An antibody Fv against ferrous iron transport protein A

An arginine on a loop, beside a stretch of largely nonpolar strand, was the most distinctive residue of this site on ferrous iron transport protein A from Eubacteriales. The binder was an antibody Fv, its VH and VL chains each numbered sequentially. Every structure and every effect on binding described here came from computation, not experiment.

The target sequence: MELGLDAMAPGQRGRIATLVGSGPMARRLGDLGFVQGTGITCLYRSPAGDPTAYGIRGTVIALRKQDAARVRVRL

The starting design, and first running best: VH: QVQLQQSGPELVKPGVSVKISCKASGYDFTTLQLYWVKQRPGQGLEWIGWIIPLFRYAKYNEKFKGKATLTADTSSSTASMQLSSLTSEDSAVYFCARNALSGLHYWGQGTSVTVSS VL: DIVLTQSPASLAVSLGQRATISCRASESFDDDDDTNFNWYQQKPGQPPKLLIYRDSNLASGIPARFSGSGSRTDFTLTINPVEADDVATYYCQQFDVPSQTFGSGTKLEIK

This is the structural model for those sequences.
């Protein structure tokens, strides 16, 4: 089942399926390891509902919904 | 260019608190982990904790829970660490460091804290 | 809790020869988790400097005579050839979410 990264709930694990779009943000995410097959975990969502912290390649990064939505994951 | 500039040396008495700061520039301060590391004189490195400034999401080494408190002010791009109830064991150099690609690529210059009676 | 044991605690190496520093983790992570081992160099009065990240990647500006290798619980930093500028203390680090640990350190001296 494939969904946007922004739709992952805290505690869920998945693998990157694809990164939607191009340009500086897409390149930045790719450089951080947002490439096909990489494992990703949803760690914590702010009480306000945005942003969300994700674990990828031993690193924690916060993404807002609009940026997380560019990433497709397979659970 | 990434820079982490820390506040100056602190000479303090036992039992009080101290707050040291780390001002970041040259990168997106808000979305990535900023680490704090302790080094006592002639000793190795100890991880204290990290914070993601955007929503102050922090994790601590269990040894430092209750001792260290991490905060961040995104408007000034400044991370801070408060050390409470100081003892001589807290005399050390404290570093901030920026995580990138699972490594601490950029380090502040260090802040010396000396706890003396 | 992960404990990183470095060996040796100190070593003396002649200029132009190979130095080998070992780091052993008390636990192995066998799942898809990307446990990362890093190496740092520290000279007196300076902050640590990243040499190797994610096991074997050379950090920006670090000469190729530094290399990292290893797997599971056993990791090695190799300096070949050793130059005078390499006199320092070296630390390994296991970098994993949510915990991080530094090794005890290895002093390198020129013989």
């Amino acid at each position: 089942m494939e969904l946007g990264l922004d739709a992952m709930a805290p505690g869920q694990r998945g693998r990157i399926a694809t990164l939607v779009g191009s340009g500086p943000m897409a390149r930045r995410l790719g450089d951080l390891g947002f490439v096909q097959g990489t494992g990703i975990t949803c760690l914590y969502r702010s009480p306000a509902g945005d942003p969300t912290a994700y674990g990828i390649r031993g690193t924690v990064i916060a993404l807002r919904k609009q940026d997380a939505a560019r990433v497709r994951v397979r659970l | 260019q990434v820079q982490l500039q820390q506040s100056g040396p602190e000479l303090v008495k036992p039992g009080v608190s101290v707050k040291i700061s780390c001002k970041a520039s040259g990168y997106d301060f808000t979305t990535l982990q900023l680490y704090w590391v302790k080094q006592r004189p002639g000793q190795g490195l100890e991880w204290i904790g990290w914070i993601i400034p955007l929503f102050r999401y922090a994790k601590y080494n269990e040894k430092f829970k209750g001792k260290a408190t991490l905060t961040a002010d995104t408007s000034s791009s400044t991370a801070s660490m408060q050390l409470s109830s100081l003892t001589s064991e807290d005399s050390a150099v404290y570093f901030c460091a920026r995580n990138a690609l699972s490594g601490l690529h950029y380090w502040g210059q260090g802040t010396s804290v000396t706890v003396s009676s | 809790d992960i404990v990183l044991t470095q060996s040796p605690a100190s070593l003396a190496v002649s200029l132009g020869q190979r130095a080998t520093i070992s780091c052993r983790a008390s636990e192995s992570f066998d799942d898809d988790d990307d446990t990362n081992f890093n190496w740092y160099q520290q000279k007196p009065g300076q902050p640590p400097k990243l040499l190797i990240y994610r096991d074997s990647n050379l950090a920006s500006g670090i000469p190729a005579r530094f290399s990292g290798s290893g797997s599971r619980t056993d990791f090695t930093l190799t300096i070949n050839p050793v130059e005078a500028d390499d006199v320092a203390t070296y630390y390994c680090q296991q970098f994993d979410v949510p915990s991080q640990t530094f090794g005890s350190g290895t002093k390198l001296e020129i013989k």

The first candidate combined VH L32Y and F55V. The leucine had rested on target I61, and the phenylalanine had covered target Y44, S46, P51, A53 and A62. With both included, the binder was predicted to underperform the running best. The tyrosine met target L32 instead, while the valine kept only target Y44 and P51. Lost coverage may have mattered, though neither substitution was isolated.

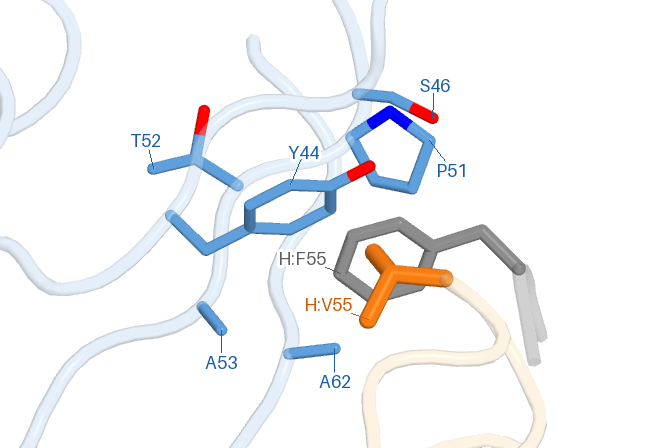
VH F55V, with the old side chain in gray, the new in orange, and target residues including Y44, P51 and A62 in blue. The close-ups each come from a single predicted structure, whose polar contacts are dashed; a bond that most other predictions lack is treated as absent in the text.

Next, VH L32E put an acid in place of the leucine against target I61. This variant was expected to bind about as well as the running best, and was not kept. The glutamate formed a salt bridge with target R28, perhaps offsetting the lost nonpolar contact.

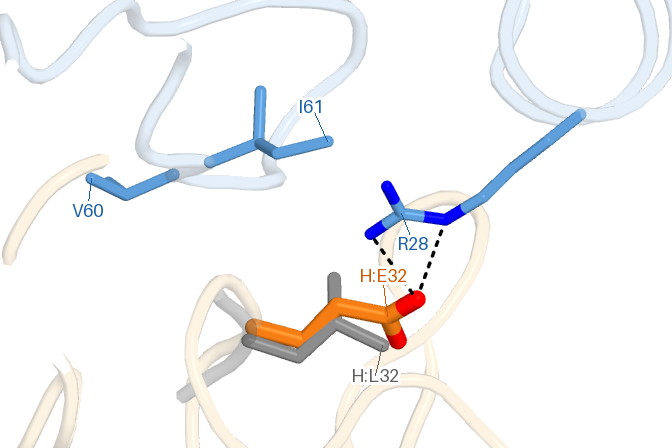
VH L32E with target R28, V60 and I61.

VL N36L replaced an asparagine that hydrogen-bonded to the backbone of target R57. Under this substitution, predicted affinity went up, and the candidate became the running best. The leucine lay against R57, while VH T31 lost a hydrogen bond to target R28. Arginine has a hydrocarbon stem beneath its charged tip, and a nonpolar neighbor may have suited it better.

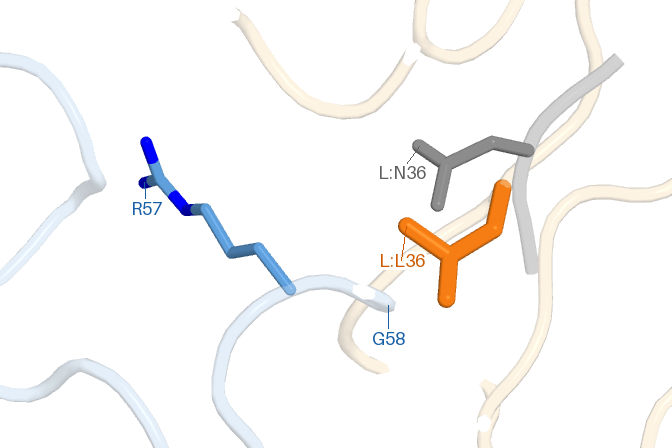
VL N36L with target R57 and G58.

VH N99S shortened a residue that both touched and hydrogen-bonded to target T59. With serine, the binder's modelled hold was essentially unchanged, and asparagine stayed. The serine only grazed T59, but VH Q33 gained contact there, possibly compensating.

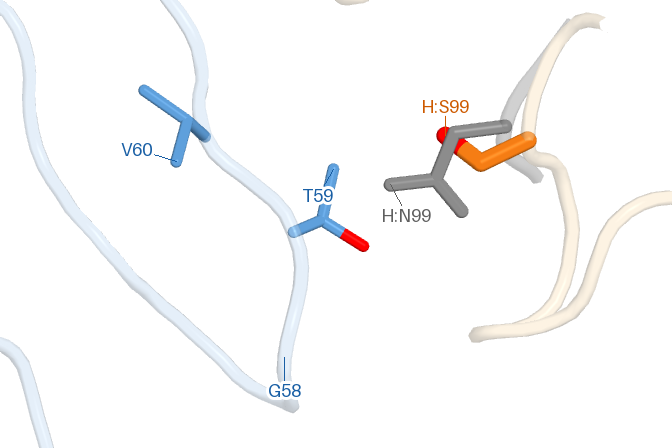
VH N99S with target G58, T59 and V60.

VH L32H replaced a leucine that now touched both target L32 and I61. Predicted affinity fell sharply. The complex could not be modelled with confidence, so there were no reliable contacts to explain the drop.

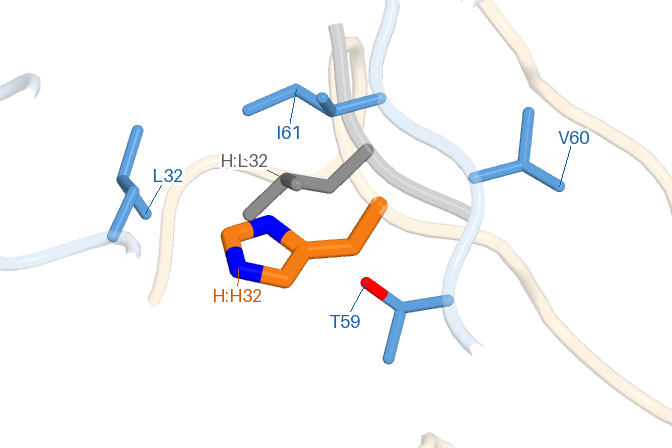
VH L32H with target L32, T59, V60 and I61.

VH I52W put tryptophan where isoleucine had leaned on target V60. Carrying it, the binder was predicted to fall far short of the running best. No dependable binding arrangement emerged, so crowding by the large ring was only a guess at the cause.

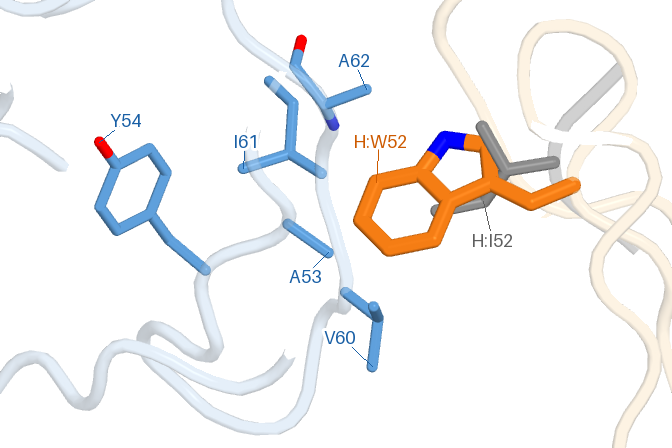
VH I52W with target residues including A53, V60 and I61.

The next candidate paired VH F55L with VL P98Y. The phenylalanine had touched target Y44, S46, P51 and A62, while the proline had no steady partner. This variant was expected to bind more tightly than the running best, and both substitutions were carried forward. The leucine kept the ring's contacts and added target A53, the tyrosine brushed target L43, and VH Q33 gained contact with target T59. A flexible leucine may have fitted its patch better, but the credit belonged to the pair.

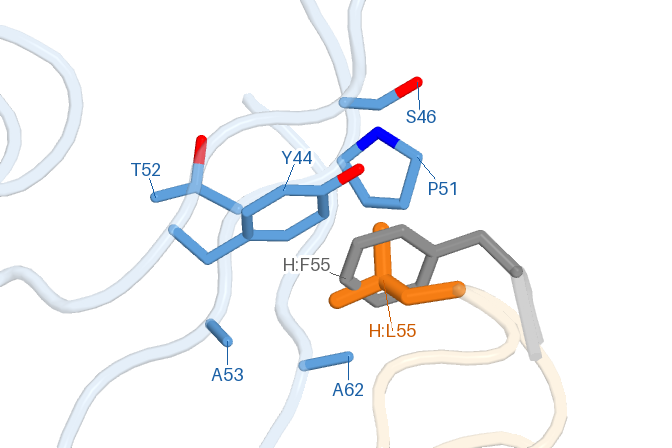
VH F55L with target residues including Y44, P51, A53 and A62.

VH L32H and I52L then replaced residues resting on target I61 and V60, respectively. Under these substitutions, computed affinity went down steeply. The histidine made only glancing contacts, the new leucine met target A62 instead of V60, and VH L55 lost touch with A62. VH N99 also lost its hydrogen bond to target T59. Together, the changes probably disturbed the fit along this strand.

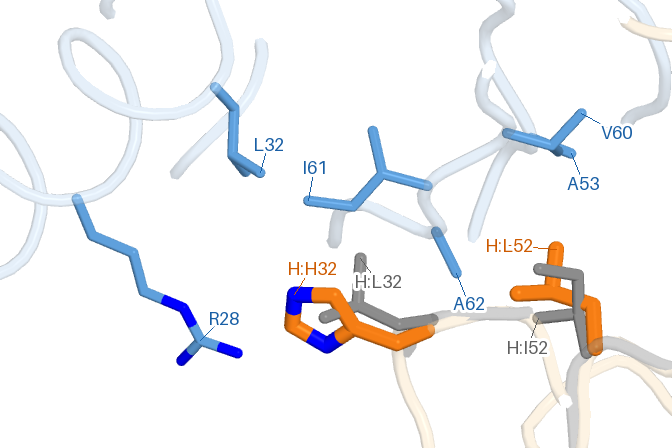
VH I52L and L32H with target residues including V60, I61 and A62.

VH Q33S and S102G trimmed two polar residues. The glutamine had lain against target T59 and V60 and hydrogen-bonded to the V60 backbone, while the serine had bonded to the backbone of target R57. With both trimmed, the predicted hold loosened. The new residues bonded to V60 and R57 through their own backbones, but the glutamine's packing vanished, as did the bond from VH N99 to T59. New hydrogen bonds nearby apparently did not make up the difference.

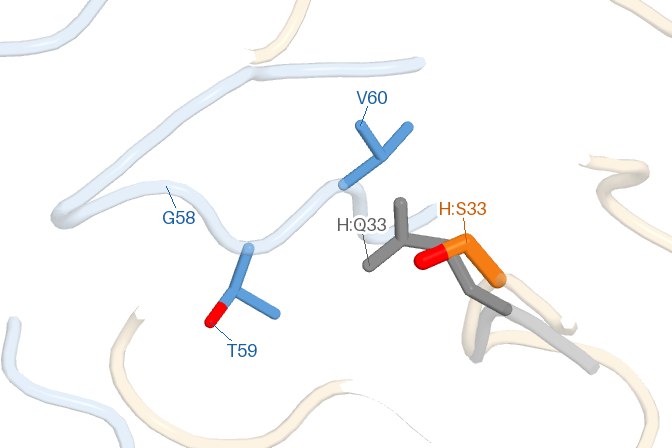
VH Q33S with target G58, T59 and V60.

VH T31V came with VL D96E. In the running best, the threonine again hydrogen-bonded to target R28, and also touched target A62 and bonded to it backbone to backbone. The aspartate skimmed target G58. Predicted affinity stayed level, and neither substitution was kept. The valine retained the A62 interactions and traded the R28 bond for contact with target I61, plausibly an even exchange. The glutamate found no steady partner.

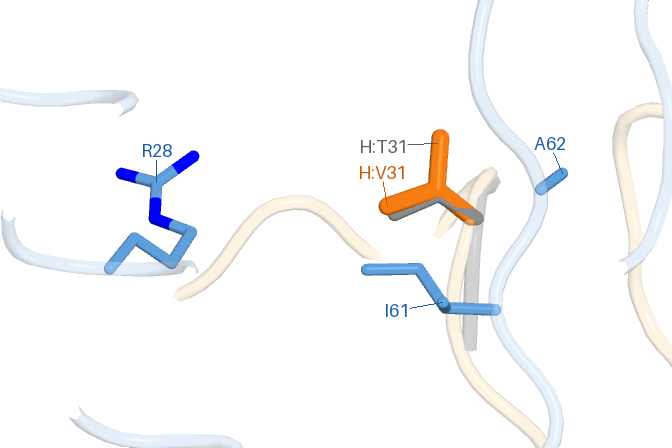
VH T31V with target R28, I61 and A62.

VL D32G removed an aspartate that had no lasting contact with the target. With it included, the binder was expected to track the running best closely, and it was set aside. The glycine made no lasting contact either, which probably explained the indifference.

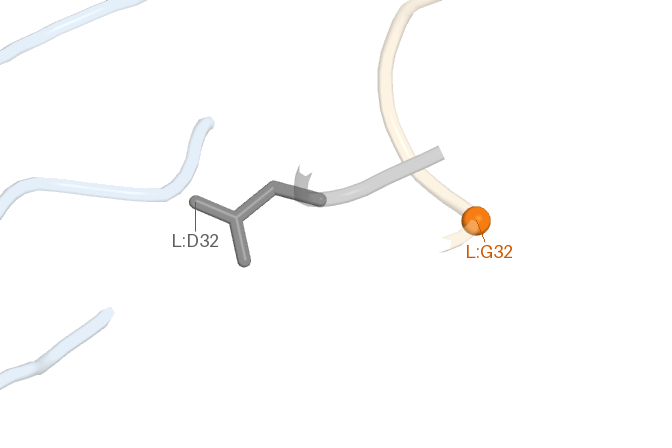
VL D32G, with the old binder laid onto the new pose and no target residue close enough to draw.

VH L32I and L54F changed leucines that sat against target I61 and P51, respectively. This variant was predicted to bind less tightly than the running best. The isoleucine touched target T59 instead of I61, while the phenylalanine stayed on P51. Either the altered branching or the added bulk could have been responsible.

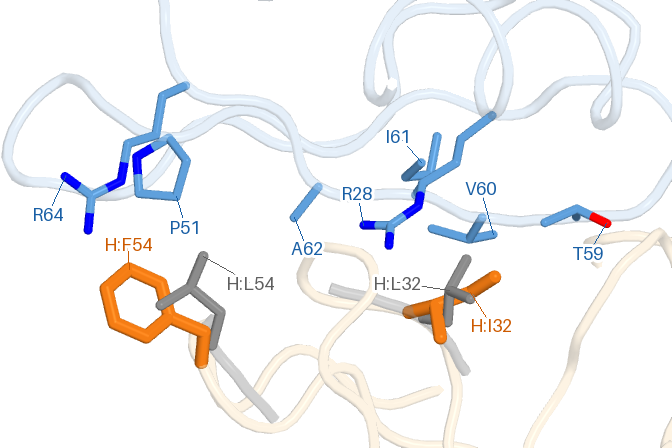
VH L32I and L54F with target residues including P51, T59 and I61.

VH D28L and L54I replaced an aspartate salt-bridged to target R28 and the leucine on target P51. Under this pair, modelled affinity held steady, and the running best stood. The new leucine lay against R28 and the isoleucine kept P51, suggesting that packing could stand in for this salt bridge.

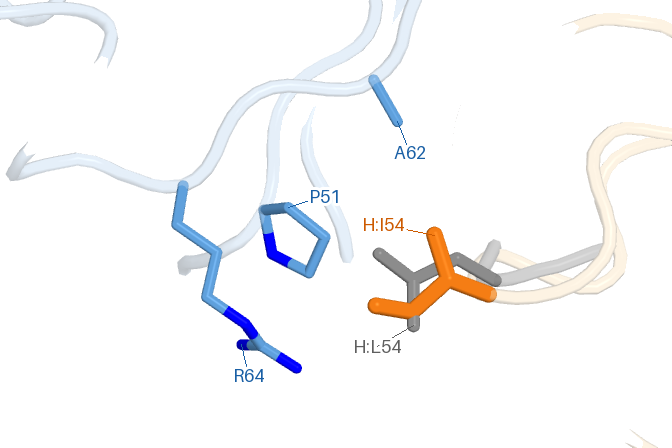
VH L54I with target P51, A62 and R64.

VL D34E and V97F enlarged an aspartate that touched and salt-bridged target R57, and a valine that touched target L43, G58 and V60. With both, the computed hold was about the same, and neither was adopted. The glutamate kept the bridge, and the phenylalanine additionally reached target G55, I56 and T59. VH N99 lost its bond to T59, which may have cancelled any benefit of the wider contact.

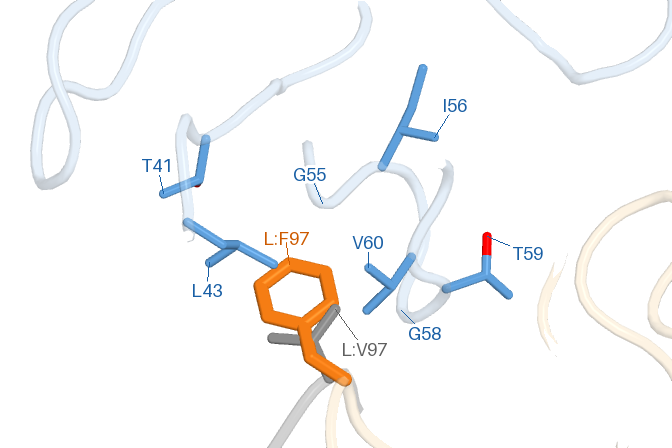
VL V97F with target residues including L43, G55, T59 and V60.

VH L101N put a polar residue in place of a leucine resting on target D31. The affinity prediction came back flat, so leucine remained. The asparagine only brushed target D31 and L32, while the backbone of VH S102 gained a hydrogen bond to target T59, possibly balancing the loss.

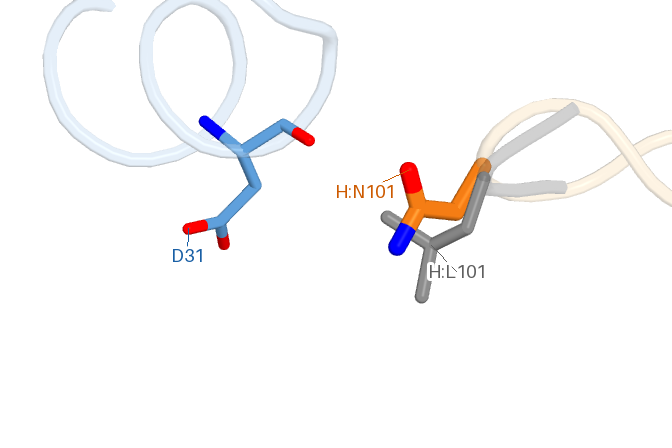
VH L101N with target D31.

VH L32H was then tried alone on the current running best, where the leucine touched target I61. With histidine there, the binder was predicted to underperform. The ring settled on target L32 instead, and VH N99 lost its bond to target T59. A rigid, polar ring seemed a poor replacement for leucine here.

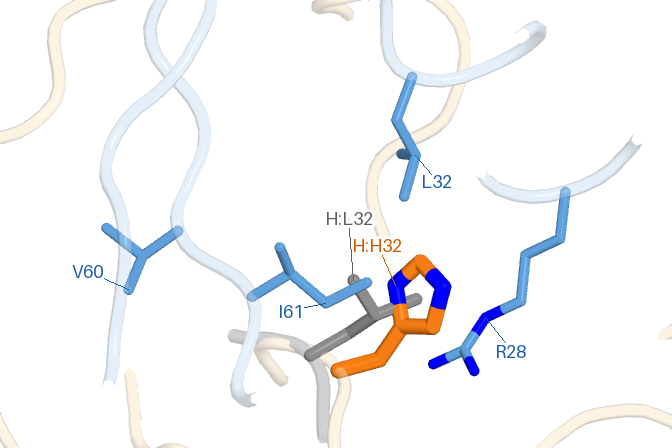
VH L32H with target R28, L32, V60 and I61.

The overall best design carried VL N36L, VH F55L and VL P98Y. It was predicted to bind far better than the start, although its modelled interface was only moderately confident.

Its sequence: VH: QVQLQQSGPELVKPGVSVKISCKASGYDFTTLQLYWVKQRPGQGLEWIGWIIPLLRYAKYNEKFKGKATLTADTSSSTASMQLSSLTSEDSAVYFCARNALSGLHYWGQGTSVTVSS VL: DIVLTQSPASLAVSLGQRATISCRASESFDDDDDTLFNWYQQKPGQPPKLLIYRDSNLASGIPARFSGSGSRTDFTLTINPVEADDVATYYCQQFDVYSQTFGSGTKLEIK

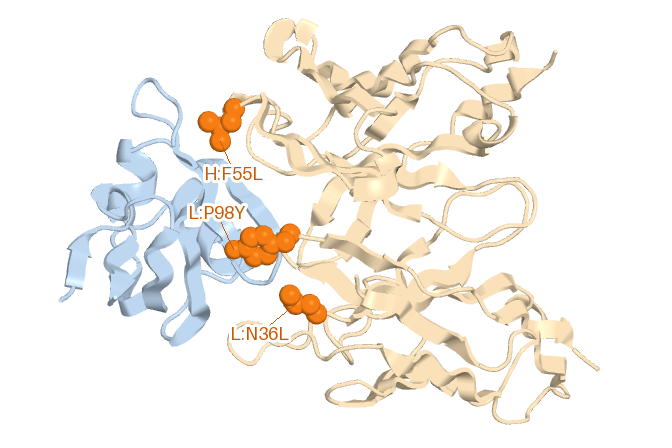
The whole final complex, with the target in pale blue, the binder in pale orange, and side chains that differ from the start as orange spheres.

The predictions favored a binder that fitted closely along the target strand from T59 to A62. VH T31, Q33 and N99 supplied hydrogen bonds there, VH W50, VH I52 and VL V97 surrounded target V60 with nonpolar side chains, and VH L32 covered target I61. At target R57, they favored leucine over asparagine at VL 36, alongside an acid at VL 34. On the target patch around Y44 and P51, they favored broad coverage by leucine at VH 55, tested only together with tyrosine at VL 98.

The clearest things to avoid were histidine at VH 32, where flexible glutamate was tolerated, and tryptophan at VH 52. Shrinking VH Q33 and S102 together was also disfavored. Reaching more of the target did not by itself raise predicted affinity, and the fit of each side chain appeared to matter more than its size.